Target, an AlpA family phage regulatory protein from Alphaproteobacteria: MPQRNNGEAPMRKLKRFNDLKADKVVGNWPQLKRLVEKHNFPPGRMLGDNTRVWFEDEVDEWLESRPLAVKRAQASGGAGGEA

Starting binder, an antibody Fv: VH: QVQLVQSGAEVKKPGSSVKVSCKASGGSITLDSIGWVRQAPGQGLEWVGSVIPILGSANYARKFQGRVTITADKSSNIAYMELTSLRFEDTAVYYCARSELELGDSDFALEIHAMDVWGQGTTVTVSS VL: QSALTQPPSASGSPGQSVTISCTGTYNDVDLLNSISWYQQHAGKVPKLMIFEVSKRPSGVPDRFSGSKSGNTASLTVSGLQAEDEADYYCSSISTNTGDWVFGGGTKLTVL

Predicted starting complex, target first:
Amino acid sequence: MPQRNNGEAPMRKLKRFNDLKADKVVGNWPQLKRLVEKHNFPPGRMLGDNTRVWFEDEVDEWLESRPLAVKRAQASGGAGGEA
Amino acid sequence: QVQLVQSGAEVKKPGSSVKVSCKASGGSITLDSIGWVRQAPGQGLEWVGSVIPILGSANYARKFQGRVTITADKSSNIAYMELTSLRFEDTAVYYCARSELELGDSDFALEIHAMDVWGQGTTVTVSS
Amino acid sequence: QSALTQPPSASGSPGQSVTISCTGTYNDVDLLNSISWYQQHAGKVPKLMIFEVSKRPSGVPDRFSGSKSGNTASLTVSGLQAEDEADYYCSSISTNTGDWVFGGGTKLTVL
């Protein structure tokens, strides 16, 4: 399946939800659903009846598309709590 | 908890190159920023550059552009800093430091956090 | 030259409070919104003490506090102890360039 380049179509890596979580892409299923619904995160594919998988290249492309920002202090300031 | 361990001390001649490694354990650095910060003897902290492994992109302080290359190998969980055309004033301790990237409250942007994990430092001495 | 300016030194007696300033430039209007502070004892690696202007990581005593007003961020160390003697650096990320910036550092002496 030469999806990217006719002579350079390598085997695509698959990830499951726990792999996405371990990589810190998502924290939980509700967040994942929001990303799919609101931010064009790949919805994944069913592998058989019970297992949803994501192509690593599609997840990486989505991450590369995210704007970068600097974590900034909240407007209400004050003495900090523990992080 | 991520921990960063750097390669050992280097003694180099002017005009040569050095490549320092920063190996992470206890977690993946794929969705982090790995920064390199140096400190010459008796001097303050100076940012050299950073890499974000998931993006494959690096950002360098203007002072070092053209002489520094910062990379990360996602599969081995190692970041590298290579500094070329070494000068006597490049003598310093070189630290790597991790800043997390995290989706912000709106789930839209990846937000860069402070440098919360530091390597032990690598002393680079440039001497004739 | 750093876009963040710190006094080179500060001092106080045990039990007193000391405040270390970190002044930004107007070239980057958001620089002070992401200020962090690092402590470095002689011969040791830096340690994050304050992030996001005023938050403390777990394990950092509450006698360390951060704030900002106008174009100046401040680190206040109250109830000074001998082990607070160290160099302190403010730092931020420029929203204009994405570069990290460190202040020149302040040597805190406990008298």
């Amino acid at each position: 399946m030469p999806q990217r380049n006719n002579g350079e179509a390598p085997m695509r890596k698959l990830k499951r939800f726990n792999d996405l979580k371990a990589d810190k892409v998502v924290g939980n299923w509700p967040q994942l659903k929001r990303l799919v619904e609101k931010h064009n995160f790949p919805p994944g594919r069913m592998l058989g009846d019970n297992t949803r998988v994501w192509f690593e290249d599609e997840v990486d492309e989505w991450l590369e598309s995210r704007p970068l920002a600097v974590k900034r202090a909240q407007a209400s300031g004050g003495a900090g709590g523990e992080a | 908890q991520v921990q960063l361990v750097q390669s050992g001390a280097e003694v180099k001649k002017p005009g040569s190159s050095v490549k320092v490694s920063c190996k992470a354990s206890g977690g993946s650095i794929t969705l982090d920023s790995i920064g390199w910060v140096r400190q010459a003897p008796g001097q303050g902290l100076e940012w050299v550059g950073s890499v974000i492994p998931i993006l494959g992109s690096a950002n360098y302080a203007r002072k070092f552009q053209g002489r520094v290359t910062i990379t990360a190998d996602k599969s081995s969980n190692i970041a590298y800093m290579e500094l070329t055309s070494l000068r006597f004033e490049d003598t310093a301790v070189y630290y790597c430091a991790r800043s997390e990237l995290e989706l912000g409250d709106s789930d839209f942007a990846l937000e860069i956090h402070a440098m919360d994990v530091w390597g032990q430092g690598t002393t680079v001495t440039v001497s004739s | 030259q750093s876009a963040l300016t710190q006094p080179p030194s500060a001092s106080g007696s045990p039990g007193q409070s000391v405040t270390i300033s970190c002044t930004g430039t107007y070239n980057d209007v958001d620089l002070l919104n992401s200020i962090s502070w690092y402590q470095q004892h002689a011969g040791k690696v830096p340690k994050l003490m304050i992030f996001e202007v005023s938050k403390r990581p777990s394990g950092v005593p509450d006698r360390f506090s951060g704030s900002k007003s106008g174009n100046t961020a401040s680190l206040t160390v109250s109830g000074l102890q001998a082990e607070d003697e160290a160099d302190y650096y403010c730092s931020s990320i420029s929203t204009n360039t994405g570069d990290w910036v460190f202040g020149g550092g302040t040597k805190l002496t406990v008298l």

The site spans two faces of the target. Heavy-chain loops meet target Lys24 and the helical segments around Gln31 to His39 and Asp60 to Glu64. CDR-H3 also pairs backbone to backbone with the extended target stretch from Pro67 to Lys71, and the light chain covers target Val70 to Ala73. Numbering is sequential along each chain.

All structures and binding effects are model predictions, and experiments could show otherwise. Each trial is compared with the reference, the best design up to that point.

## Trial 1: heavy-chain A109I

Here A109I is examined in CDR-H3, where Ala109 rests against target Pro67. Predicted binding is diminished, and the starting design remains the reference. Isoleucine also reaches target Leu68 and Ala69, but heavy-chain Asp107 loses its hydrogen bond to target Gln31 and salt bridge to Arg34. The added bulk may shift the loop.

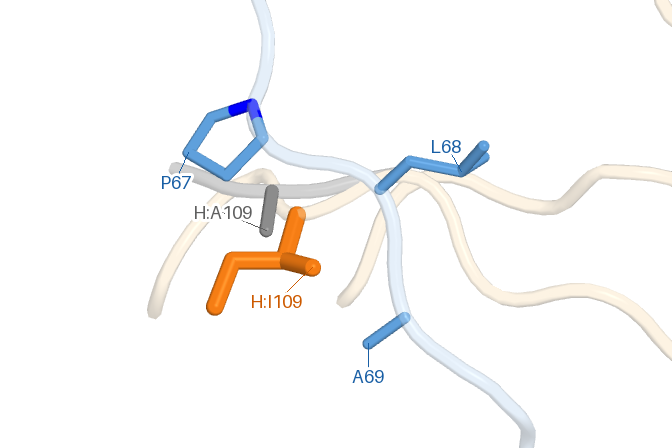
Heavy-chain A109I by target Pro67, Leu68 and Ala69, with the old side chain gray, the new one orange and target residues blue. These views use one predicted model apiece and draw its polar contacts as dashes; the description keeps to bonds found in a majority of the models.

## Trial 2: heavy-chain E111R

Glu111 in CDR-H3 forms a salt bridge with target Lys71. Assuming the binder acquires E111R, the complex is expected to be far less stable, and the change is dropped. No reliable pose emerges. Reversing the charge beside a lysine may be costly in this version of the loop.

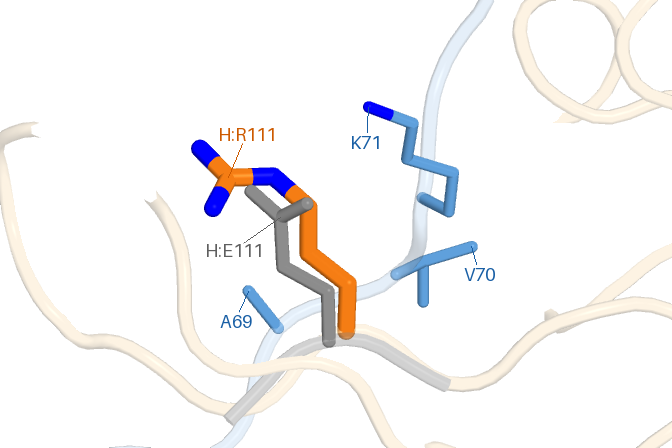
Heavy-chain E111R, laid onto the earlier pose, by target Ala69, Val70 and Lys71.

## Trial 3: heavy-chain E111R/H113R

Both Glu111 and His113 in CDR-H3 lie against target Lys71. The flag on E111R/H113R is a large predicted affinity loss, so neither is kept. The pose is again uncertain. E111R alone already fares this poorly, leaving the effect of H113R unresolved.

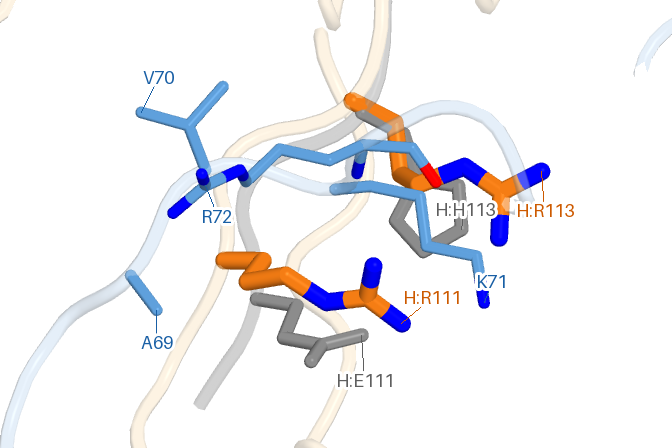
Heavy-chain E111R/H113R, laid onto the earlier pose, by target Ala69 to Arg72.

## Trial 4: light-chain V53M

Val53 in CDR-L2 contacts target Ala73. Within the binder, V53M leaves predicted affinity about the same, and valine stays. Methionine only grazes the alanine, while light-chain Ser34 gains a hydrogen bond to the backbone of target Lys71. This peripheral contact seems to matter little.

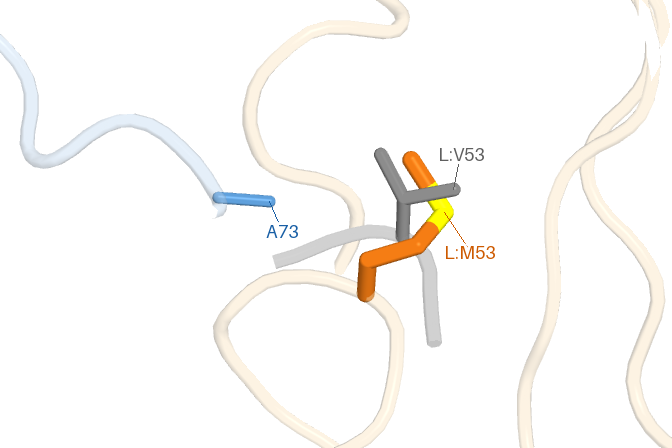
Light-chain V53M by target Ala73.

## Trial 5: light-chain D30S/S34E

In CDR-L1, Asp30 forms a salt bridge with target Arg72, and Ser34 brushes target Val70 and Lys71. D30S/S34E, compared with the reference, is predicted to reduce affinity and is discarded. With no dependable pose, either the removed charge or the newly introduced glutamate could be responsible.

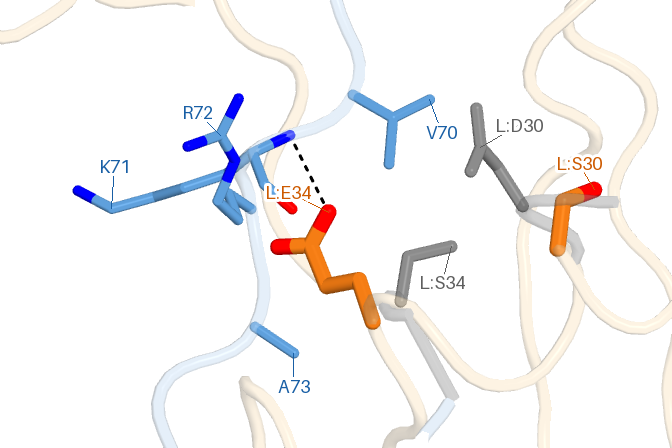
Light-chain D30S/S34E by target Val70 to Ala73.

## Trial 6: heavy-chain L55D

This trial examines L55D in CDR-H2, where Leu55 touches target Glu64 and Leu68. Modelled binding is weakened, so leucine is retained. Aspartate contacts only the glutamate, and heavy-chain Asp107 loses its contacts with target Gln31, Arg34 and Leu35. Placing one acid against another is probably unfavorable.

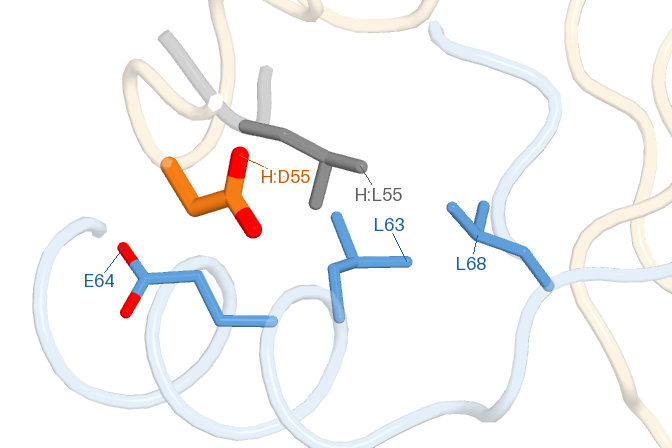
Heavy-chain L55D by target Leu63, Glu64 and Leu68.

## Trial 7: heavy-chain L103T/light-chain E52D

Heavy-chain Leu103 sits against target Leu35 and Trp62, and light-chain Glu52 against target Lys71 and Ala73. With L103T/E52D, the complex is predicted to be much less stable, and the reference stands. The binder cannot be placed with confidence. Both side chains shrink and threonine suits a hydrophobic patch less well, but their effects cannot be separated.

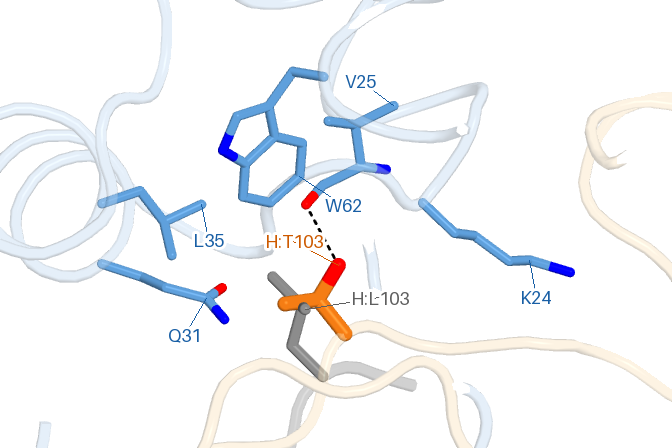
Heavy-chain L103T by target Lys24, Val25, Gln31, Leu35 and Trp62.

## Trial 8: heavy-chain F108G/A109I

In CDR-H3, Phe108 contacts target His39 and Pro67, and Ala109 contacts the same proline. F108G/A109I is flagged as a predicted affinity gain and becomes the reference. Glycine makes only glancing contact, while isoleucine covers target Pro67 and Ala69. Heavy-chain Asp105 takes over the salt bridge to target Arg34 from heavy-chain Asp107.

Since A109I alone is unfavorable, glycine may give the loop the room or flexibility to accommodate it. F108G is not tested alone, so the gain belongs to the pair.

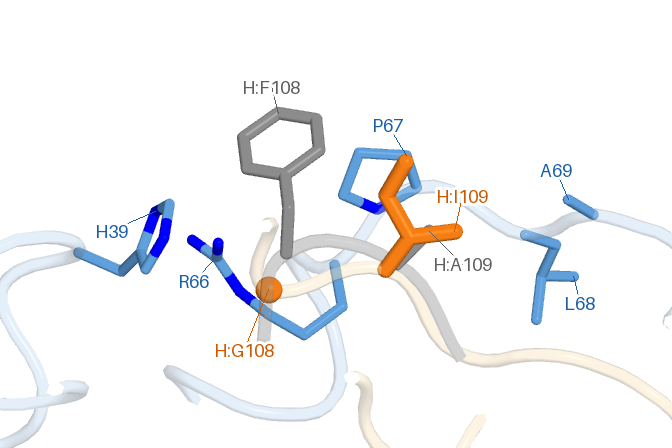
Heavy-chain F108G/A109I by target His39 and Arg66 to Ala69.

## Trial 9: heavy-chain I112L

Ile112 in CDR-H3 forms backbone hydrogen bonds with target Ala69 and Lys71. The I112L change increases predicted affinity and is carried forward. Those bonds persist, heavy-chain Asp105 gains contact with target Gln31, and heavy-chain Ile52 leaves target Leu68. Moving the branch away from the backbone may let a similarly sized side chain fit better.

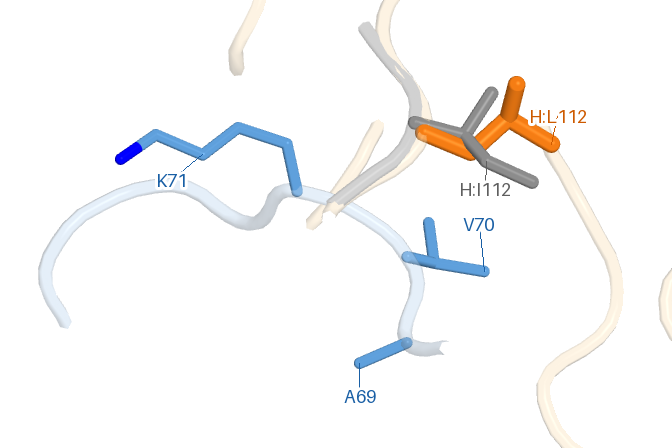
Heavy-chain I112L by target Ala69, Val70 and Lys71.

## Trial 10: heavy-chain L31K/E111R

Leu31 in CDR-H1 now lies against target Leu63, and Glu111 still pairs with target Lys71. Relative to the reference, L31K/E111R is predicted to reduce affinity and is not adopted. Lysine contacts target Val25 and Leu63, and arginine runs along target Ala69 to Lys71. Heavy-chain Glu102 gains a salt bridge to that lysine, while light-chain Asp30 loses its own to target Arg72. A charge against hydrophobic residues may be costly, though this trial alone cannot assign the loss.

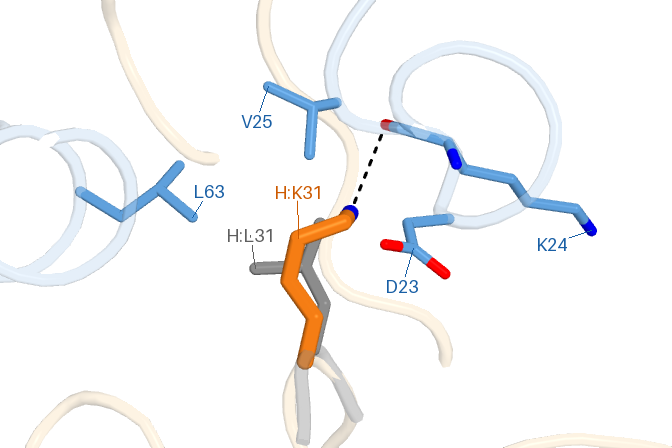
Heavy-chain L31K by target Asp23, Lys24, Val25 and Leu63.

## Trial 11: heavy-chain E111R

Here E111R is examined alone in the altered CDR-H3, again replacing the salt bridge partner of target Lys71. Predicted binding is enhanced, and this design becomes the reference. Arginine lies against the lysine without a salt bridge, and the contacts do not explain the gain.

The contrast with trial 2 suggests that the effect depends on the surrounding loop, which now carries F108G/A109I/I112L. The result also points to L31K as the liability in trial 10.

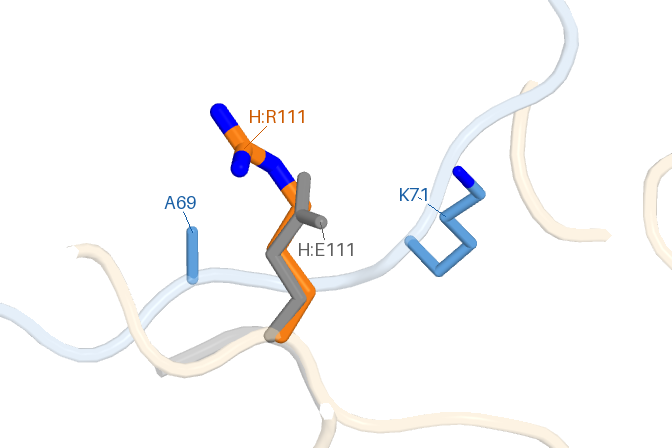
Heavy-chain E111R by target Ala69 and Lys71.

## Trial 12: light-chain D30E

Asp30 now rests against target Arg72 and hydrogen-bonds to it through its backbone. Assuming the binder acquires D30E, the modelled complex is far less stable, so aspartate stays. Glutamate only skims target Ala73. CDR-L1 forms new backbone bonds, but heavy-chain Arg111, Leu112 and His113 lose their contacts with target Lys71. The longer side chain appears to shift how this target segment lies between the chains.

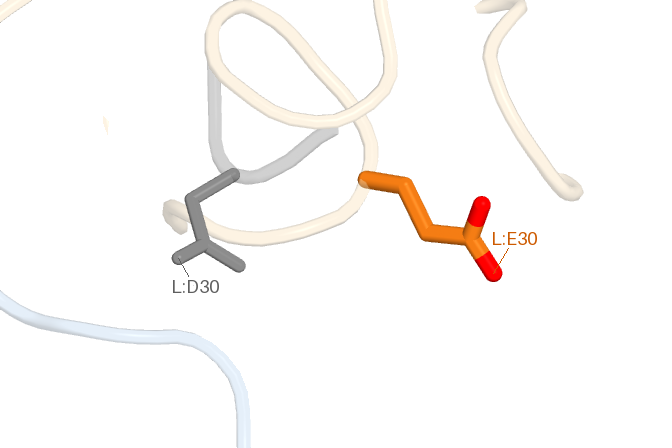
Light-chain D30E, with the old binder laid onto the new pose and no target residue close enough to draw.

## Trial 13: heavy-chain H113R

His113 contacts target Lys71. The flag on H113R is a large predicted affinity loss, and histidine is kept. Arginine brings a positive charge close to the lysine, heavy-chain Leu112 loses its backbone bond there, and heavy-chain Lys74 loses its salt bridge to target Asp60. Repulsion is a likely cause, particularly with heavy-chain Arg111 already nearby.

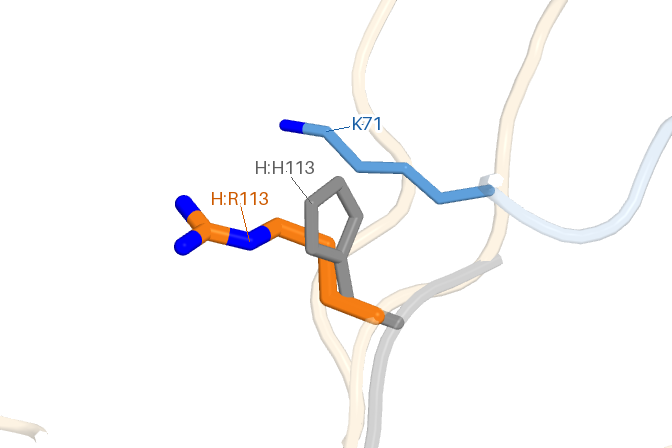
Heavy-chain H113R by target Lys71.

## Trial 14: heavy-chain S106D/light-chain D30E

The backbone of heavy-chain Ser106 hydrogen-bonds to target His39, and light-chain Asp30 holds target Arg72. Together, S106D/D30E sharply decreases predicted affinity and is set aside. The new aspartate keeps the backbone bond and adds salt bridges to target Arg34 and Lys38, while the glutamate makes little contact. D30E alone causes a large predicted loss, so S106D remains unjudged, although it clearly does not rescue the design.

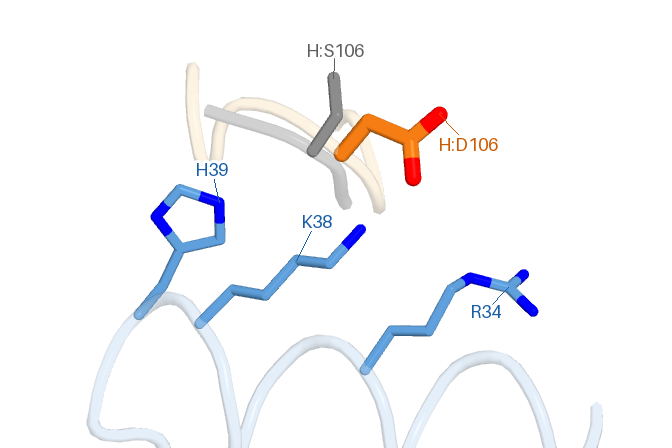
Heavy-chain S106D by target Arg34, Lys38 and His39.

## Trial 15: heavy-chain L110F

Leu110 in CDR-H3 touches target Arg66 and pairs with the backbone of target Pro67 and Ala69. L110F, compared with the reference, is predicted to reduce affinity greatly and is dropped. The ring preserves these contacts and adds target Leu63 and Leu68, but heavy-chain Lys74 loses its salt bridge to target Asp60. The extra bulk may push the neighboring helix out of position.

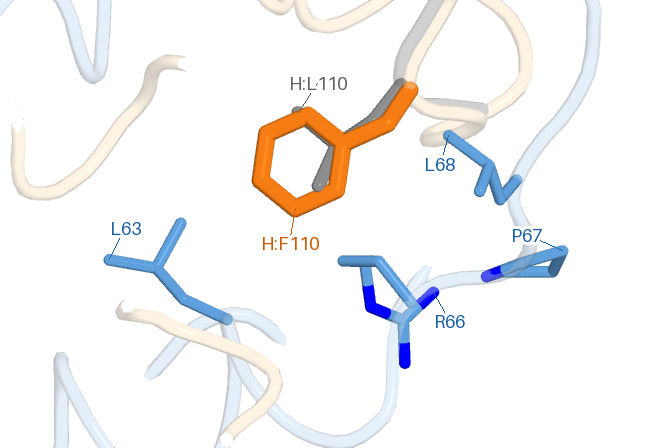
Heavy-chain L110F by target Leu63, Arg66, Pro67 and Leu68.

## Trial 16: heavy-chain L55P

This trial examines L55P, with Leu55 now touching only target Glu64. Predicted binding is essentially unaffected, and the reference is unchanged. Proline keeps that contact, and heavy-chain Ile54 also reaches the glutamate. Taken with L55D in the starting design, this suggests that a neutral residue suits the position better than an acid.

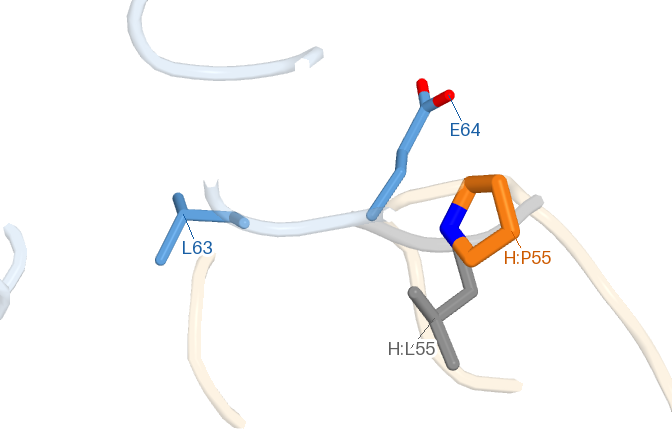
Heavy-chain L55P by target Leu63 and Glu64.

## Trial 17: heavy-chain L112Y

Leu112 makes backbone hydrogen bonds with target Ala69 and Lys71. If the binder acquires L112Y, the complex is expected to be far less stable, so leucine remains. Both bonds survive, and heavy-chain Ile52 and Leu110 gain contact with target Leu68. These contacts do not explain the loss, though tyrosine may be too large where leucine and isoleucine fit.

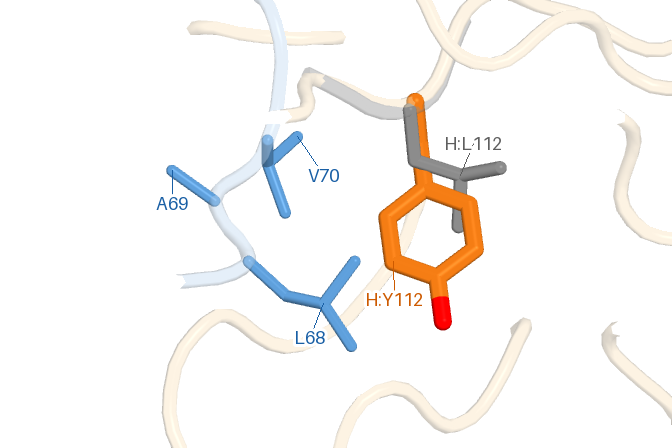
Heavy-chain L112Y by target Leu68, Ala69 and Val70.

## Trial 18: heavy-chain D32E

Asp32 in CDR-H1 forms a salt bridge with target Lys24. D32E is flagged as roughly neutral for predicted affinity and is not carried forward. Glutamate loses the bridge and hardly reaches the lysine. Heavy-chain Glu100 still pairs with it, which may cushion the loss.

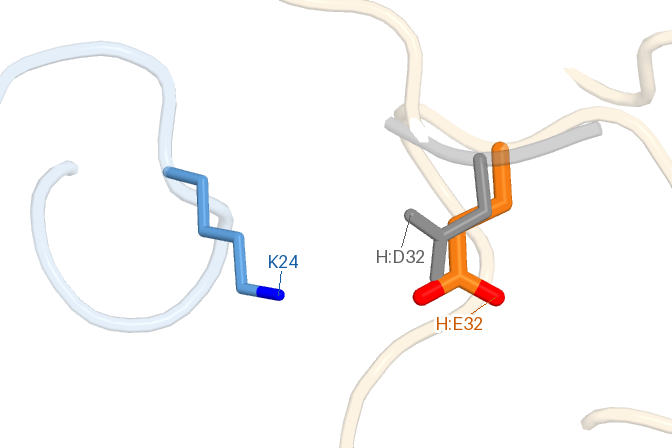
Heavy-chain D32E by target Lys24.

## The final design and the target's preferences

The best design comes from trial 11 and carries heavy-chain F108G/A109I/E111R/I112L, all in CDR-H3. It is predicted to bind far better than the starting design, with a confidently modelled interface.

Final binder: VH: QVQLVQSGAEVKKPGSSVKVSCKASGGSITLDSIGWVRQAPGQGLEWVGSVIPILGSANYARKFQGRVTITADKSSNIAYMELTSLRFEDTAVYYCARSELELGDSDGILRLHAMDVWGQGTTVTVSS VL: QSALTQPPSASGSPGQSVTISCTGTYNDVDLLNSISWYQQHAGKVPKLMIFEVSKRPSGVPDRFSGSKSGNTASLTVSGLQAEDEADYYCSSISTNTGDWVFGGGTKLTVL

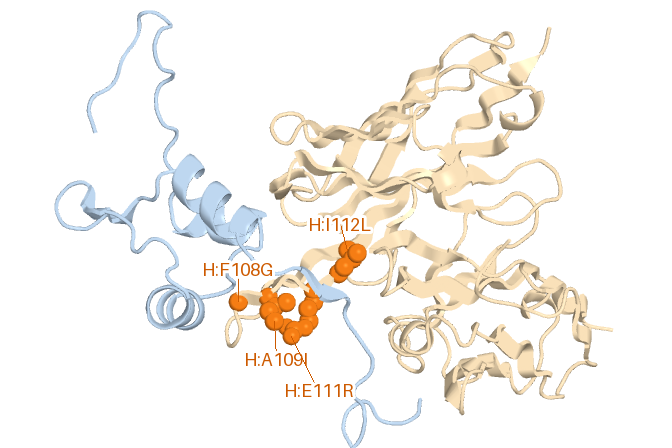
The final complex, with the target pale blue, the binder pale orange and side chains that differ from the start as orange spheres.

The predictions favor a CDR-H3 whose backbone pairs with target Pro67, Ala69 and Lys71, with leucine at heavy-chain positions 110 and 112. Glycine at 108 with isoleucine at 109 suits this loop, and arginine at 111 helps only in the altered version. Heavy-chain His113 and the short light-chain Asp30 are favored beside target Lys71 and Arg72.

Elsewhere, the model places heavy-chain Leu31, Ile54 and Leu103 on the hydrophobic surface formed by target Val25, Leu35, Trp62 and Leu63. Heavy-chain acids meet target Lys24 and Arg34, and heavy-chain Lys74 meets target Asp60, though several of these contacts are not tested individually.

The predictions argue against aromatic rings at heavy-chain 110 and 112, arginine at 113, lysine at 31, aspartate at 55 and glutamate at light-chain 30. Extra contacts alone do not improve predicted binding, and a change that is unfavorable in one loop can merit retesting once its neighbors differ.